Interviewer: What is the target, and where is the site?

Designer: It is 8-oxo-dGTP diphosphatase from Candidatus Roizmanbacteria, and the site spans a helix and nearby strands and loops. Every structure and outcome here is computed, and none comes from an assay.

Interviewer: The target sequence is: MLDKYHIVLAVGAFIVDREKRLLIVKKSPQEKIDGGLWTIPGGKVDPNEPIIDALLRETLEEVNLKIKPVRWIGEDVFESSGYFYHAQHFLCKAYQCNVTLEKNLTDYHWLKKSEVEKFEFPVNIKKRILEIL

The starting antibody Fv is: VH: QVQLVQSGAEVKKPGASVKVSCKASGYTYLHAMMHWVRQAPGQGLEWMGYIFLTRDYAKYHQNFKDRVTMTRDTSISTAYMELSRLRSDDTAVYYCARQGLPDDFTDFFSYWGQGTTVTVSS VL: DIVMSQSPSSLSASVGDRVTITCKSSQSLSYDQFDKNALAWYQQKPGKSPKLLIYWADKLESGVPDRFSGSGSGTDFTLTISSLQPEDFATYYCQQSLTPVTFGQGTKLEIK

Backbone model:
């Protein structure tokens, strides 16, 4: 019986530059999910919205970057506040690297592999970062 | 094949508002963005902004952000651009435009509406 | 905004002539990661919508005759029509798509 599950489809953008640095963003401490932690750009897929459109839209909204999705890298499934999230993660290349943050993000960084331990990530995001860098 | 069909010509007085529609056909309305571009008589092309067709997220050029509103109605595959507090220098042909491929960010407009002439005169 | 400057503003030419139109941007349009330039060329005839001719600075849009070509990189770009036809008399615009979108002022190509 599946009628009681609140499922949320989400997308995450693992955006790399030519130097193989990964864009990470810092969430406002007031955010419900992972507040104050470093993560990747992403967000919810709206009803009747194709996943790739959501990926492009969220990247424009959050970091003002135009991107090209390269490949699907995996799915993370987790529960938060009674919702079951299915996050689809994509490796992406940025067309440009000039970041402008939306108000719910407080900082950004182009991350090198050697720097991963300097930042605090959600466990699932850190695992994915280590797989691609 | 993709077609963009716009609403008909409008004559307005200064201070009024105009709402131009753009109906898409030929593939799903739900792909990517709809851009709006205007052209004053004898002048060049001026980008006004875009809206995502799958949600009410829009980005407006600074020159229009206080007066322009872009919306959409997915049930009829239609985007709208409304410009308020019209002035005589808003007299122009208003175009909707879309990129050809939705799988990356290409703001190269393969598809254009036929244009909507808006005349603002006292 | 990135300023796009076209030259000449108008041009008279005859059928069969080779024509070049230039476009200069106030900033580089190069996408370093993709070795591409964020520039397009459009043709517009009186009373008609613009028509995309060239994208990525040098790629010919489907259905556009091969007498049209684009070249250049960084800040300097050129549209070339190798042998003018009667249907090529129109106004031409360059456009950058880096952000926000801006167009050149236009080049009017008239019959001599």
């Amino acid at each position: 019986m599946l009628d009681k599950y609140h499922i949320v489809l989400a997308v995450g953008a693992f955006i790399v530059d030519r130097e193989k640095r990964l864009l990470i963003v810092k969430k406002s401490p007031q955010e419900k999910i992972d507040g104050g932690l470093w993560t990747i750009p992403g967000g919810k897929v709206d009803p009747n919205e194709p996943i790739i459109d959501a990926l492009l839209r969220e990247t424009l909204e959050e970091v003002n970057l135009k991107i090209k999705p390269v490949r699907w890298i995996g799915e993370d499934v987790f529960e938060s506040s009674g919702y079951f999230y299915h996050a689809q993660h994509f490796l992406c290349k940025a067309y440009q690297c000039n970041v402008t943050l939306e108000k719910n993000l407080t900082d950004y960084h182009w991350l090198k592999k050697s720097e991963v331990e300097k930042f605090e990530f959600p466990v699932n995001i850190k695992k994915r970062i280590l797989e691609i860098l | 094949q993709v077609q963009l069909v716009q609403s008909g010509a409008e004559v307005k007085k200064p201070g009024a508002s105009v709402k131009v529609s753009c109906k898409a056909s030929g593939y799903t309305y739900l792909h990517a963005m709809m851009h709006w571009v205007r052209q004053a008589p004898g002048q060049g092309l001026e980008w006004m902004g875009y809206i995502f067709l799958t949600r009410d997220y829009a980005k407006y050029h600074q020159n229009f952000k206080d007066r322009v509103t872009m919306t959409r109605d997915t049930s009829i595959s239609t985007a709208y651009m409304e410009l308020s507090r019209l002035r005589s220098d808003d007299t122009a042909v208003y175009y909707c435009a879309r990129q050809g491929l939705p799988d990356d960010f290409t703001d190269f407009f393969s598809y254009w509406g036929q244009g909507t002439t808006v005349t603002v005169s006292s | 905004d990135i300023v796009m400057s076209q030259s000449p503003s108008s041009l008279s030419a005859s059928v069969g002539d080779r024509v070049t139109i230039t476009c200069k941007s106030s900033q580089s349009l190069s996408y370093d990661q993709f070795d591409k330039n964020a520039l397009a060329w459009y043709q517009q005839k009186p009373g008609k919508s613009p028509k995309l001719l060239i994208y990525w600075a040098d790629k010919l849009e489907s259905g556009v005759p091969d007498r049209f070509s684009g070249s250049g990189s960084g800040t300097d770009f050129t549209l070339t029509i190798s042998s003018l036809q009667p249907e090529d008399f129109a106004t031409y615009y360059c456009q950058q798509s880096l952000t926000p979108v801006t167009f050149g002022q236009g080049t009017k190509l008239e019959i001599k």

Numbering is sequential along each chain. H: and L: mark the binder's heavy and light chains, and target residues have no prefix. What does L:Gln33Asp, in CDR-L1, do?

Designer: Predicted binding suffers. Neither version docks convincingly, so contacts cannot say why. The start remains the reference, meaning the best design so far, on which each round builds.

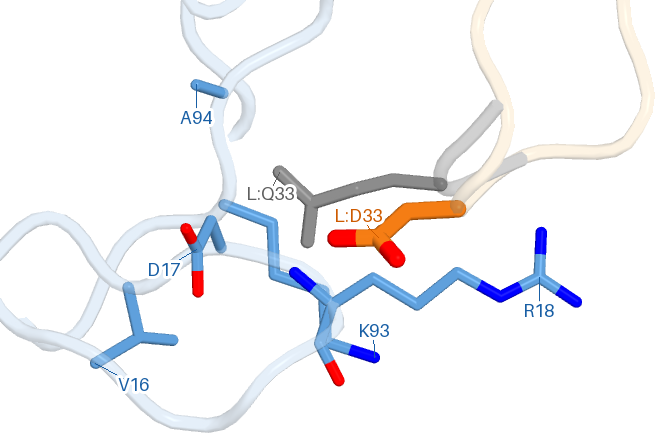
L:Gln33Asp near target Asp17, Arg18 and Ala94, with the old side chain gray, the new one orange and the target blue. Dashes in these pictures mark polar contacts in a single prediction; the description keeps to bonds found in a majority of the models.

Interviewer: Does H:Phe52Trp, in CDR-H2, give better affinity?

Designer: No, predicted affinity is poorer. The ring system is larger, but there is no reliable complex in which to judge its fit.

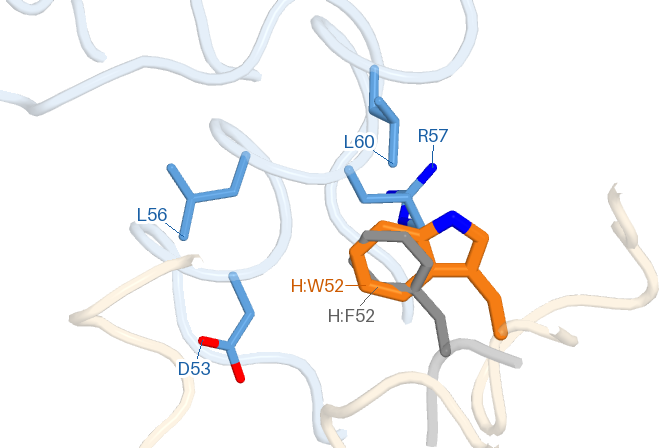
H:Phe52Trp near target Leu56, Arg57 and Leu60.

Interviewer: Where does H:Phe105Glu with L:Tyr31Trp land?

Designer: Below the reference, as modelled. CDR-H3 gains a charge and CDR-L1 gains bulk, but placement stays uncertain and their effects cannot be separated.

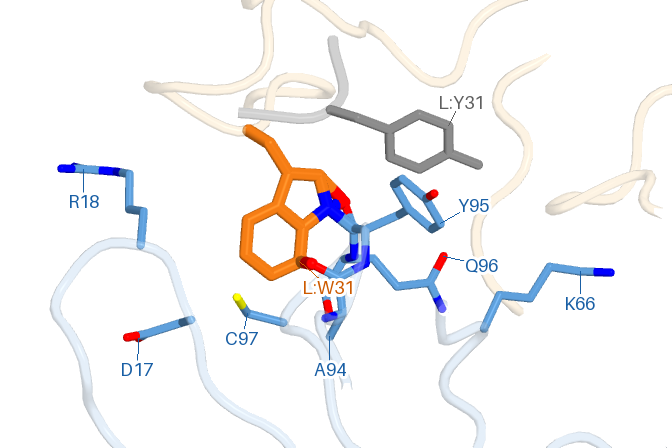
L:Tyr31Trp near target Lys66, Tyr95 and Gln96.

Interviewer: Would L:Asp32Trp with L:Phe34Trp make the complex more or less stable?

Designer: Less stable, by prediction. Two large aromatics in CDR-L1 still leave the binding mode unresolved.

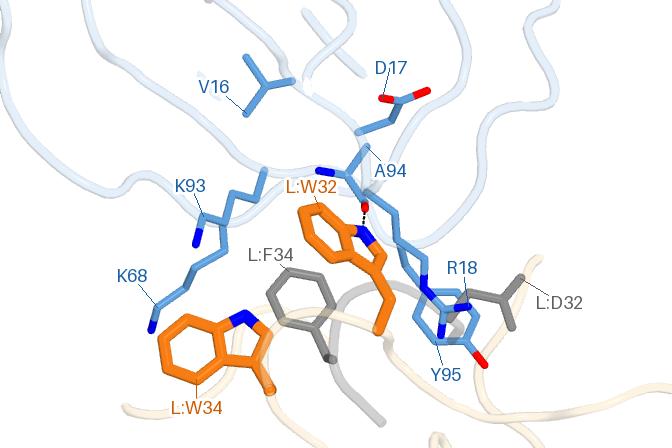
L:Asp32Trp and L:Phe34Trp near target Arg18, Lys68 and Tyr95.

Interviewer: What is the effect of H:Arg55Ala, in CDR-H2?

Designer: It is computed to be unfavourable. A long, charged side chain shrinks to a methyl, with no trustworthy contacts to interpret. The start stays the reference.

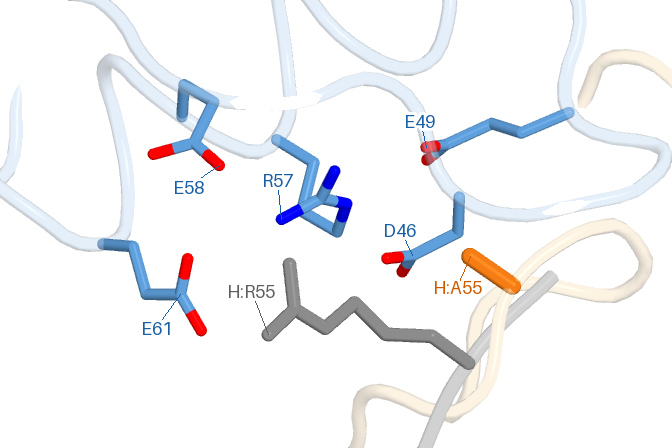
H:Arg55Ala near target Asp46, Glu49 and Arg57.

Interviewer: Does H:Ala32Pro, in CDR-H1, raise affinity?

Designer: Yes, predicted affinity improves, and the change is kept. The binder now has a credible placement, with proline resting against Asp53 on the target helix. Proline restricts the backbone, so it may steady the loop.

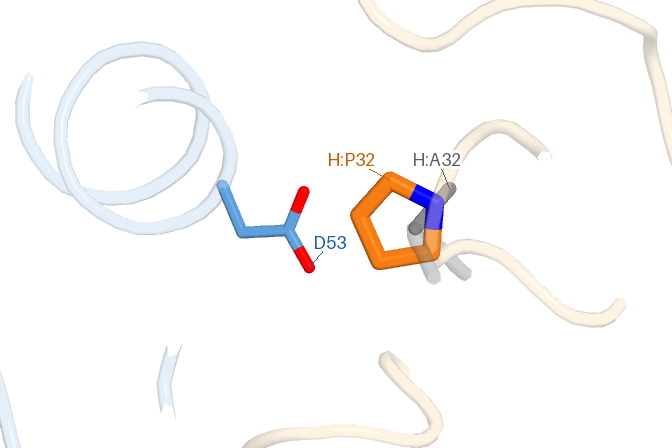
H:Ala32Pro near target Asp53.

Interviewer: Where does L:Phe34Ile rank?

Designer: Above the reference in the predictions, so it carries forward. Both side chains lie against target Tyr95, and L:Tyr31 gains a hydrogen bond to Lys66. The smaller, branched hydrophobe may let CDR-L1 settle better.

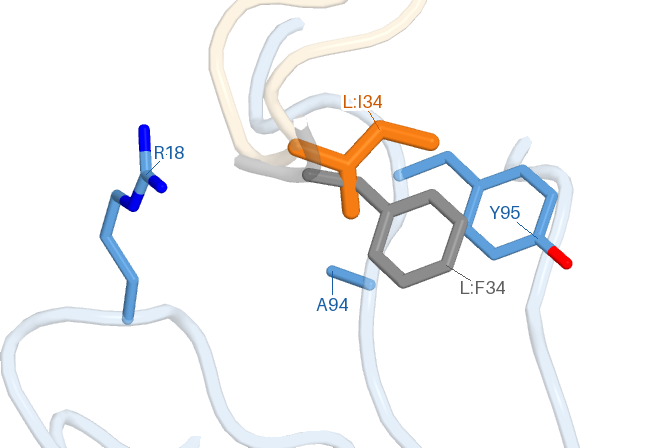
L:Phe34Ile near target Arg18, Ala94 and Tyr95.

Interviewer: How stable is the complex with H:Arg55Lys and L:Ile34Arg?

Designer: Far less stable, as modelled, so both are dropped. Lysine keeps the old contacts, including a salt bridge to Asp46. L:Arg34 loses hold of Tyr95, while H:Phe105 leaves Leu60 and L:Tyr31 loses its bond to Lys66. That suggests the light-chain change is costly, though this round does not isolate it.

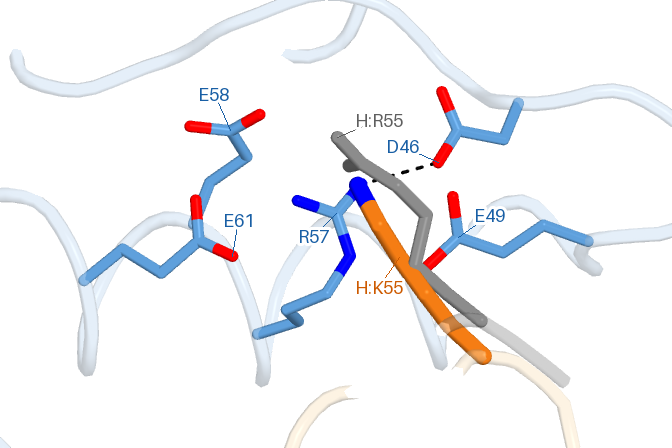
H:Arg55Lys near target Asp46, Glu49 and Arg57.

Interviewer: How does H:Arg55Ser affect binding?

Designer: Predicted binding improves, making this the reference. Arginine bridges to Asp46 but sits near the target's positive Arg57. Serine only grazes those residues and Glu49, and H:Phe52 gains contact with Leu56. Relieved repulsion may help, but alanine also removes the charge and fares worse in the starting design, so the hydroxyl or the intervening changes may matter.

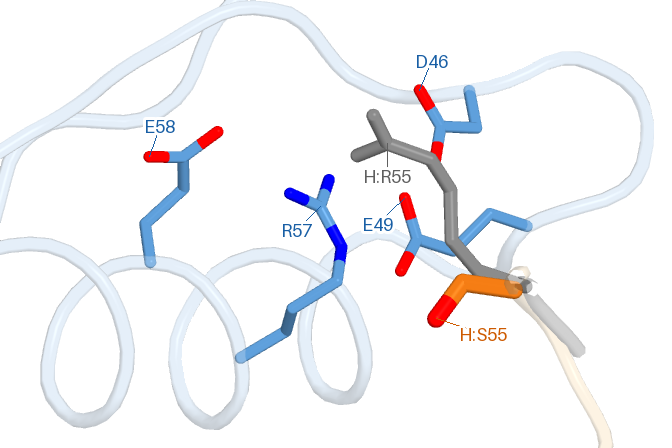
H:Arg55Ser near target Asp46, Glu49 and Arg57.

Interviewer: Does H:Phe105Gln give better affinity?

Designer: No, expected affinity is about equal, and phenylalanine stays. Glutamine also leans on Leu60 and Lys66, suggesting those contacts do not require a ring.

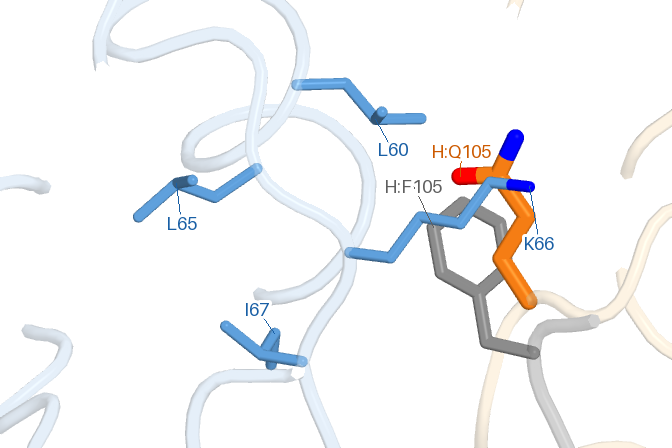
H:Phe105Gln near target Leu60 and Lys66.

Interviewer: Where does H:Tyr50Asn, in CDR-H2, land?

Designer: On par, by prediction, so the reference holds. Tyrosine only brushes Leu60 and asparagine makes no lasting contact, so there seems little to lose.

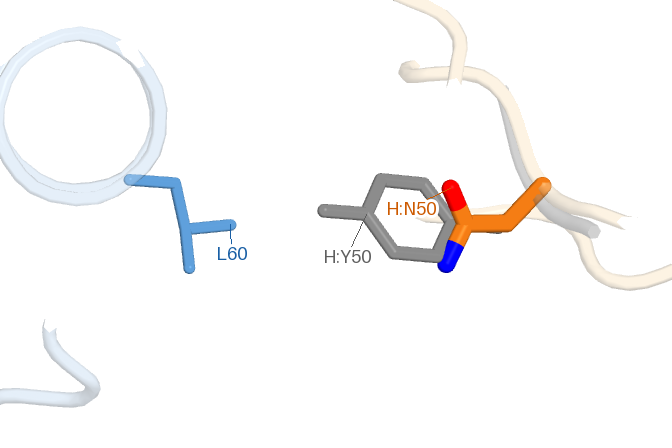
H:Tyr50Asn near target Leu60.

Interviewer: Would L:Asp32Gln alter the complex's stability?

Designer: It is modelled as about equally stable, and aspartate stays. Either residue bonds to Arg18 through its backbone, which may explain the tolerance, although L:Gln33 loses backbone hydrogen bonds to Arg18 and Tyr95.

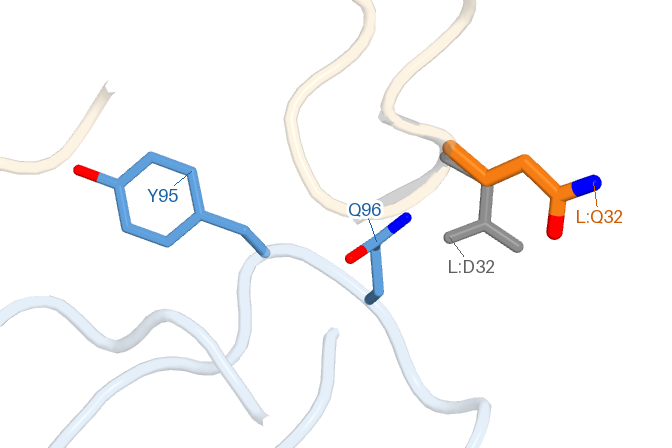
L:Asp32Gln near target Tyr95 and Gln96.

Interviewer: What do H:Met33Ile and L:Gln33Asn do together?

Designer: They improve predicted binding, and both are kept. In CDR-H1, isoleucine skims Leu60 just as methionine does. The shorter asparagine trades packing against Gln96 and Cys97 for Arg18, keeps glutamine's hydrogen bonds and adds one to the backbone of Ala94.

In CDR-H3, H:Asp104 gains a salt bridge to Lys68, and both it and the H:Phe105 backbone gain hydrogen bonds to Tyr95. L:Tyr31 loses its bond to Lys66. The shorter amide may seat the loops better, but neither change can take sole credit.

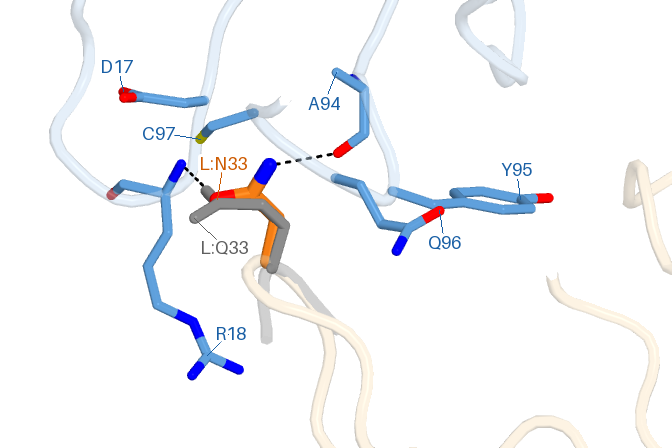
L:Gln33Asn near target Asp17, Arg18, Ala94 and Tyr95.

Interviewer: Does H:Phe52Leu raise affinity?

Designer: No, predicted affinity is far poorer. Phenylalanine spans Leu56, Arg57 and Leu60, whereas leucine reaches only Arg57, and H:Tyr29 loses its hydrogen bond to Asp53. Since tryptophan also fares worse, albeit in the starting design, this helix face seems to suit a phenyl ring's size and shape.

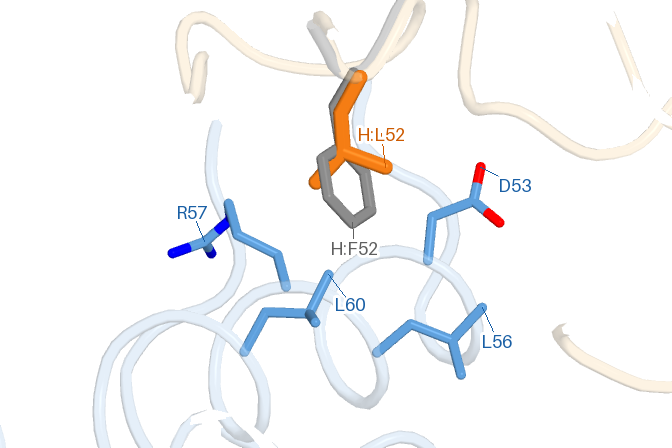
H:Phe52Leu near target Leu56, Arg57 and Leu60.

Interviewer: Where does L:Asp35Tyr, in CDR-L1, rank?

Designer: Below the reference, as computed. A salt bridge to Arg18 becomes a hydrogen bond and packing, and H:Asp104 loses its links to Lys68 and Tyr95. New hydrogen bonds from L:Tyr31 to Lys66 and from the L:Asp32 backbone to Arg18 apparently cannot replace two charge pairs.

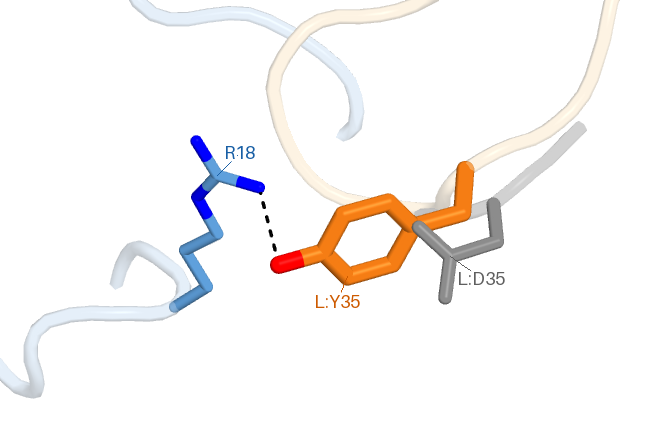
L:Asp35Tyr near target Arg18.

Interviewer: Would H:Asp104Met with L:Tyr31Gly make the complex more or less stable?

Designer: Less stable, by prediction, so neither is kept. Methionine loses aspartate's bonds to Lys68 and Tyr95. Glycine swaps packing against Tyr95 and Gln96 for a backbone hydrogen bond to Tyr95. H:Phe105 shifts from Leu60 and Lys66 to Ile67 and Lys68 and loses its bond to Tyr95, while H:Tyr29 gains packing against Asp53. Either change could be responsible.

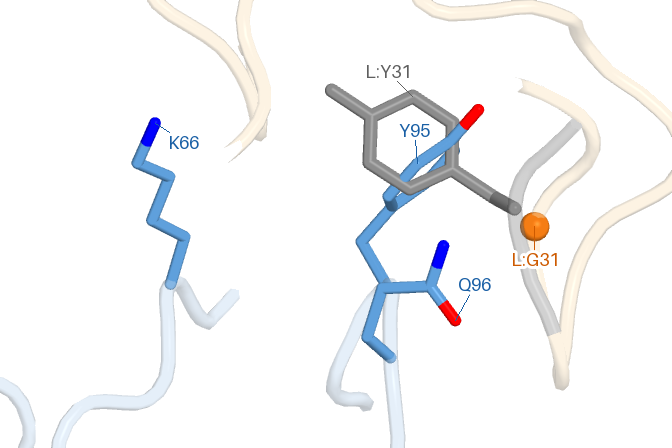
L:Tyr31Gly near target Lys66, Tyr95 and Gln96.

Interviewer: What is the effect of L:Leu98Tyr, in CDR-L3?

Designer: Predicted binding is about unaltered, and leucine stays. It hardly reaches Lys66 and Gln96, whereas tyrosine sits against Gln96. L:Tyr31 and L:Asp32 gain hydrogen bonds to Lys66 and Arg18 respectively, but H:Asp104 and L:Asp32 lose theirs to Tyr95, and L:Asp32 leaves Gln96. Gains and losses may cancel.

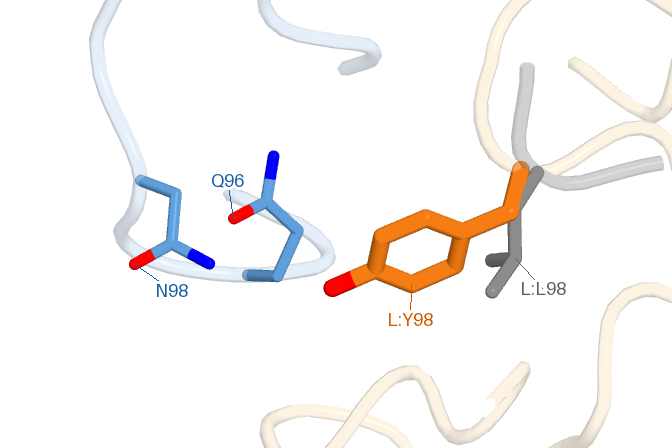
L:Leu98Tyr near target Gln96 and Asn98.

Interviewer: Which design ranks highest overall?

Designer: The one carrying H:Ala32Pro, H:Met33Ile, H:Arg55Ser, L:Gln33Asn and L:Phe34Ile. Its predicted binding is far better than the start's, and its interface is confidently modelled.

Its sequence is: VH: QVQLVQSGAEVKKPGASVKVSCKASGYTYLHPIMHWVRQAPGQGLEWMGYIFLTSDYAKYHQNFKDRVTMTRDTSISTAYMELSRLRSDDTAVYYCARQGLPDDFTDFFSYWGQGTTVTVSS VL: DIVMSQSPSSLSASVGDRVTITCKSSQSLSYDNIDKNALAWYQQKPGKSPKLLIYWADKLESGVPDRFSGSGSGTDFTLTISSLQPEDFATYYCQQSLTPVTFGQGTKLEIK

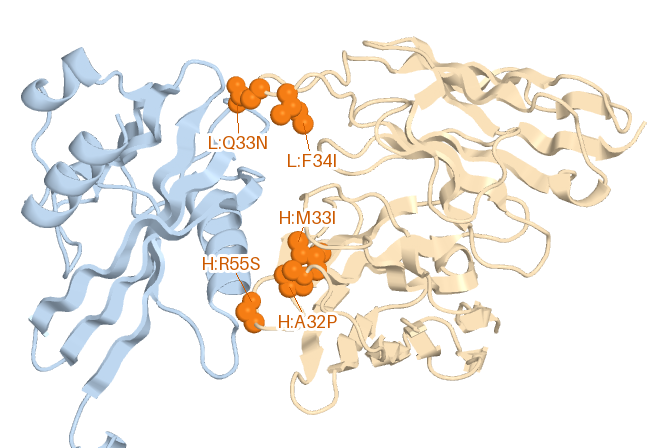
The final complex, with the target pale blue, the binder pale orange and side chains that differ from the start as orange spheres.

Interviewer: What does this target want from a binder?

Designer: Along the helix, the predictions favour phenylalanine at H:52 across Leu56, Arg57 and Leu60, and proline at H:32 against Asp53 and Leu56. H:Tyr29 and H:Thr54 supply hydrogen bonds to Asp53, and a small, polar serine suits H:55.

Around Tyr95, they favour hydrophobic isoleucine at L:34 and a hydrogen-bonding amide at L:33, with asparagine ranking higher when paired with H:Ile33. L:Tyr31 adds aromatic packing there. The target's positive residues meet carboxylates: L:Asp35 at Arg18, H:Asp104 at Lys68 and H:Asp107, which is never varied, at Lys66.

The predictions tolerate H:Asn50, H:Gln105, L:Gln32 and L:Tyr98 individually, without gain. They argue against resizing H:Phe52, trading salt-bridging aspartates for neutral bulk and, less certainly, putting an acid at L:33 or arginine at L:34.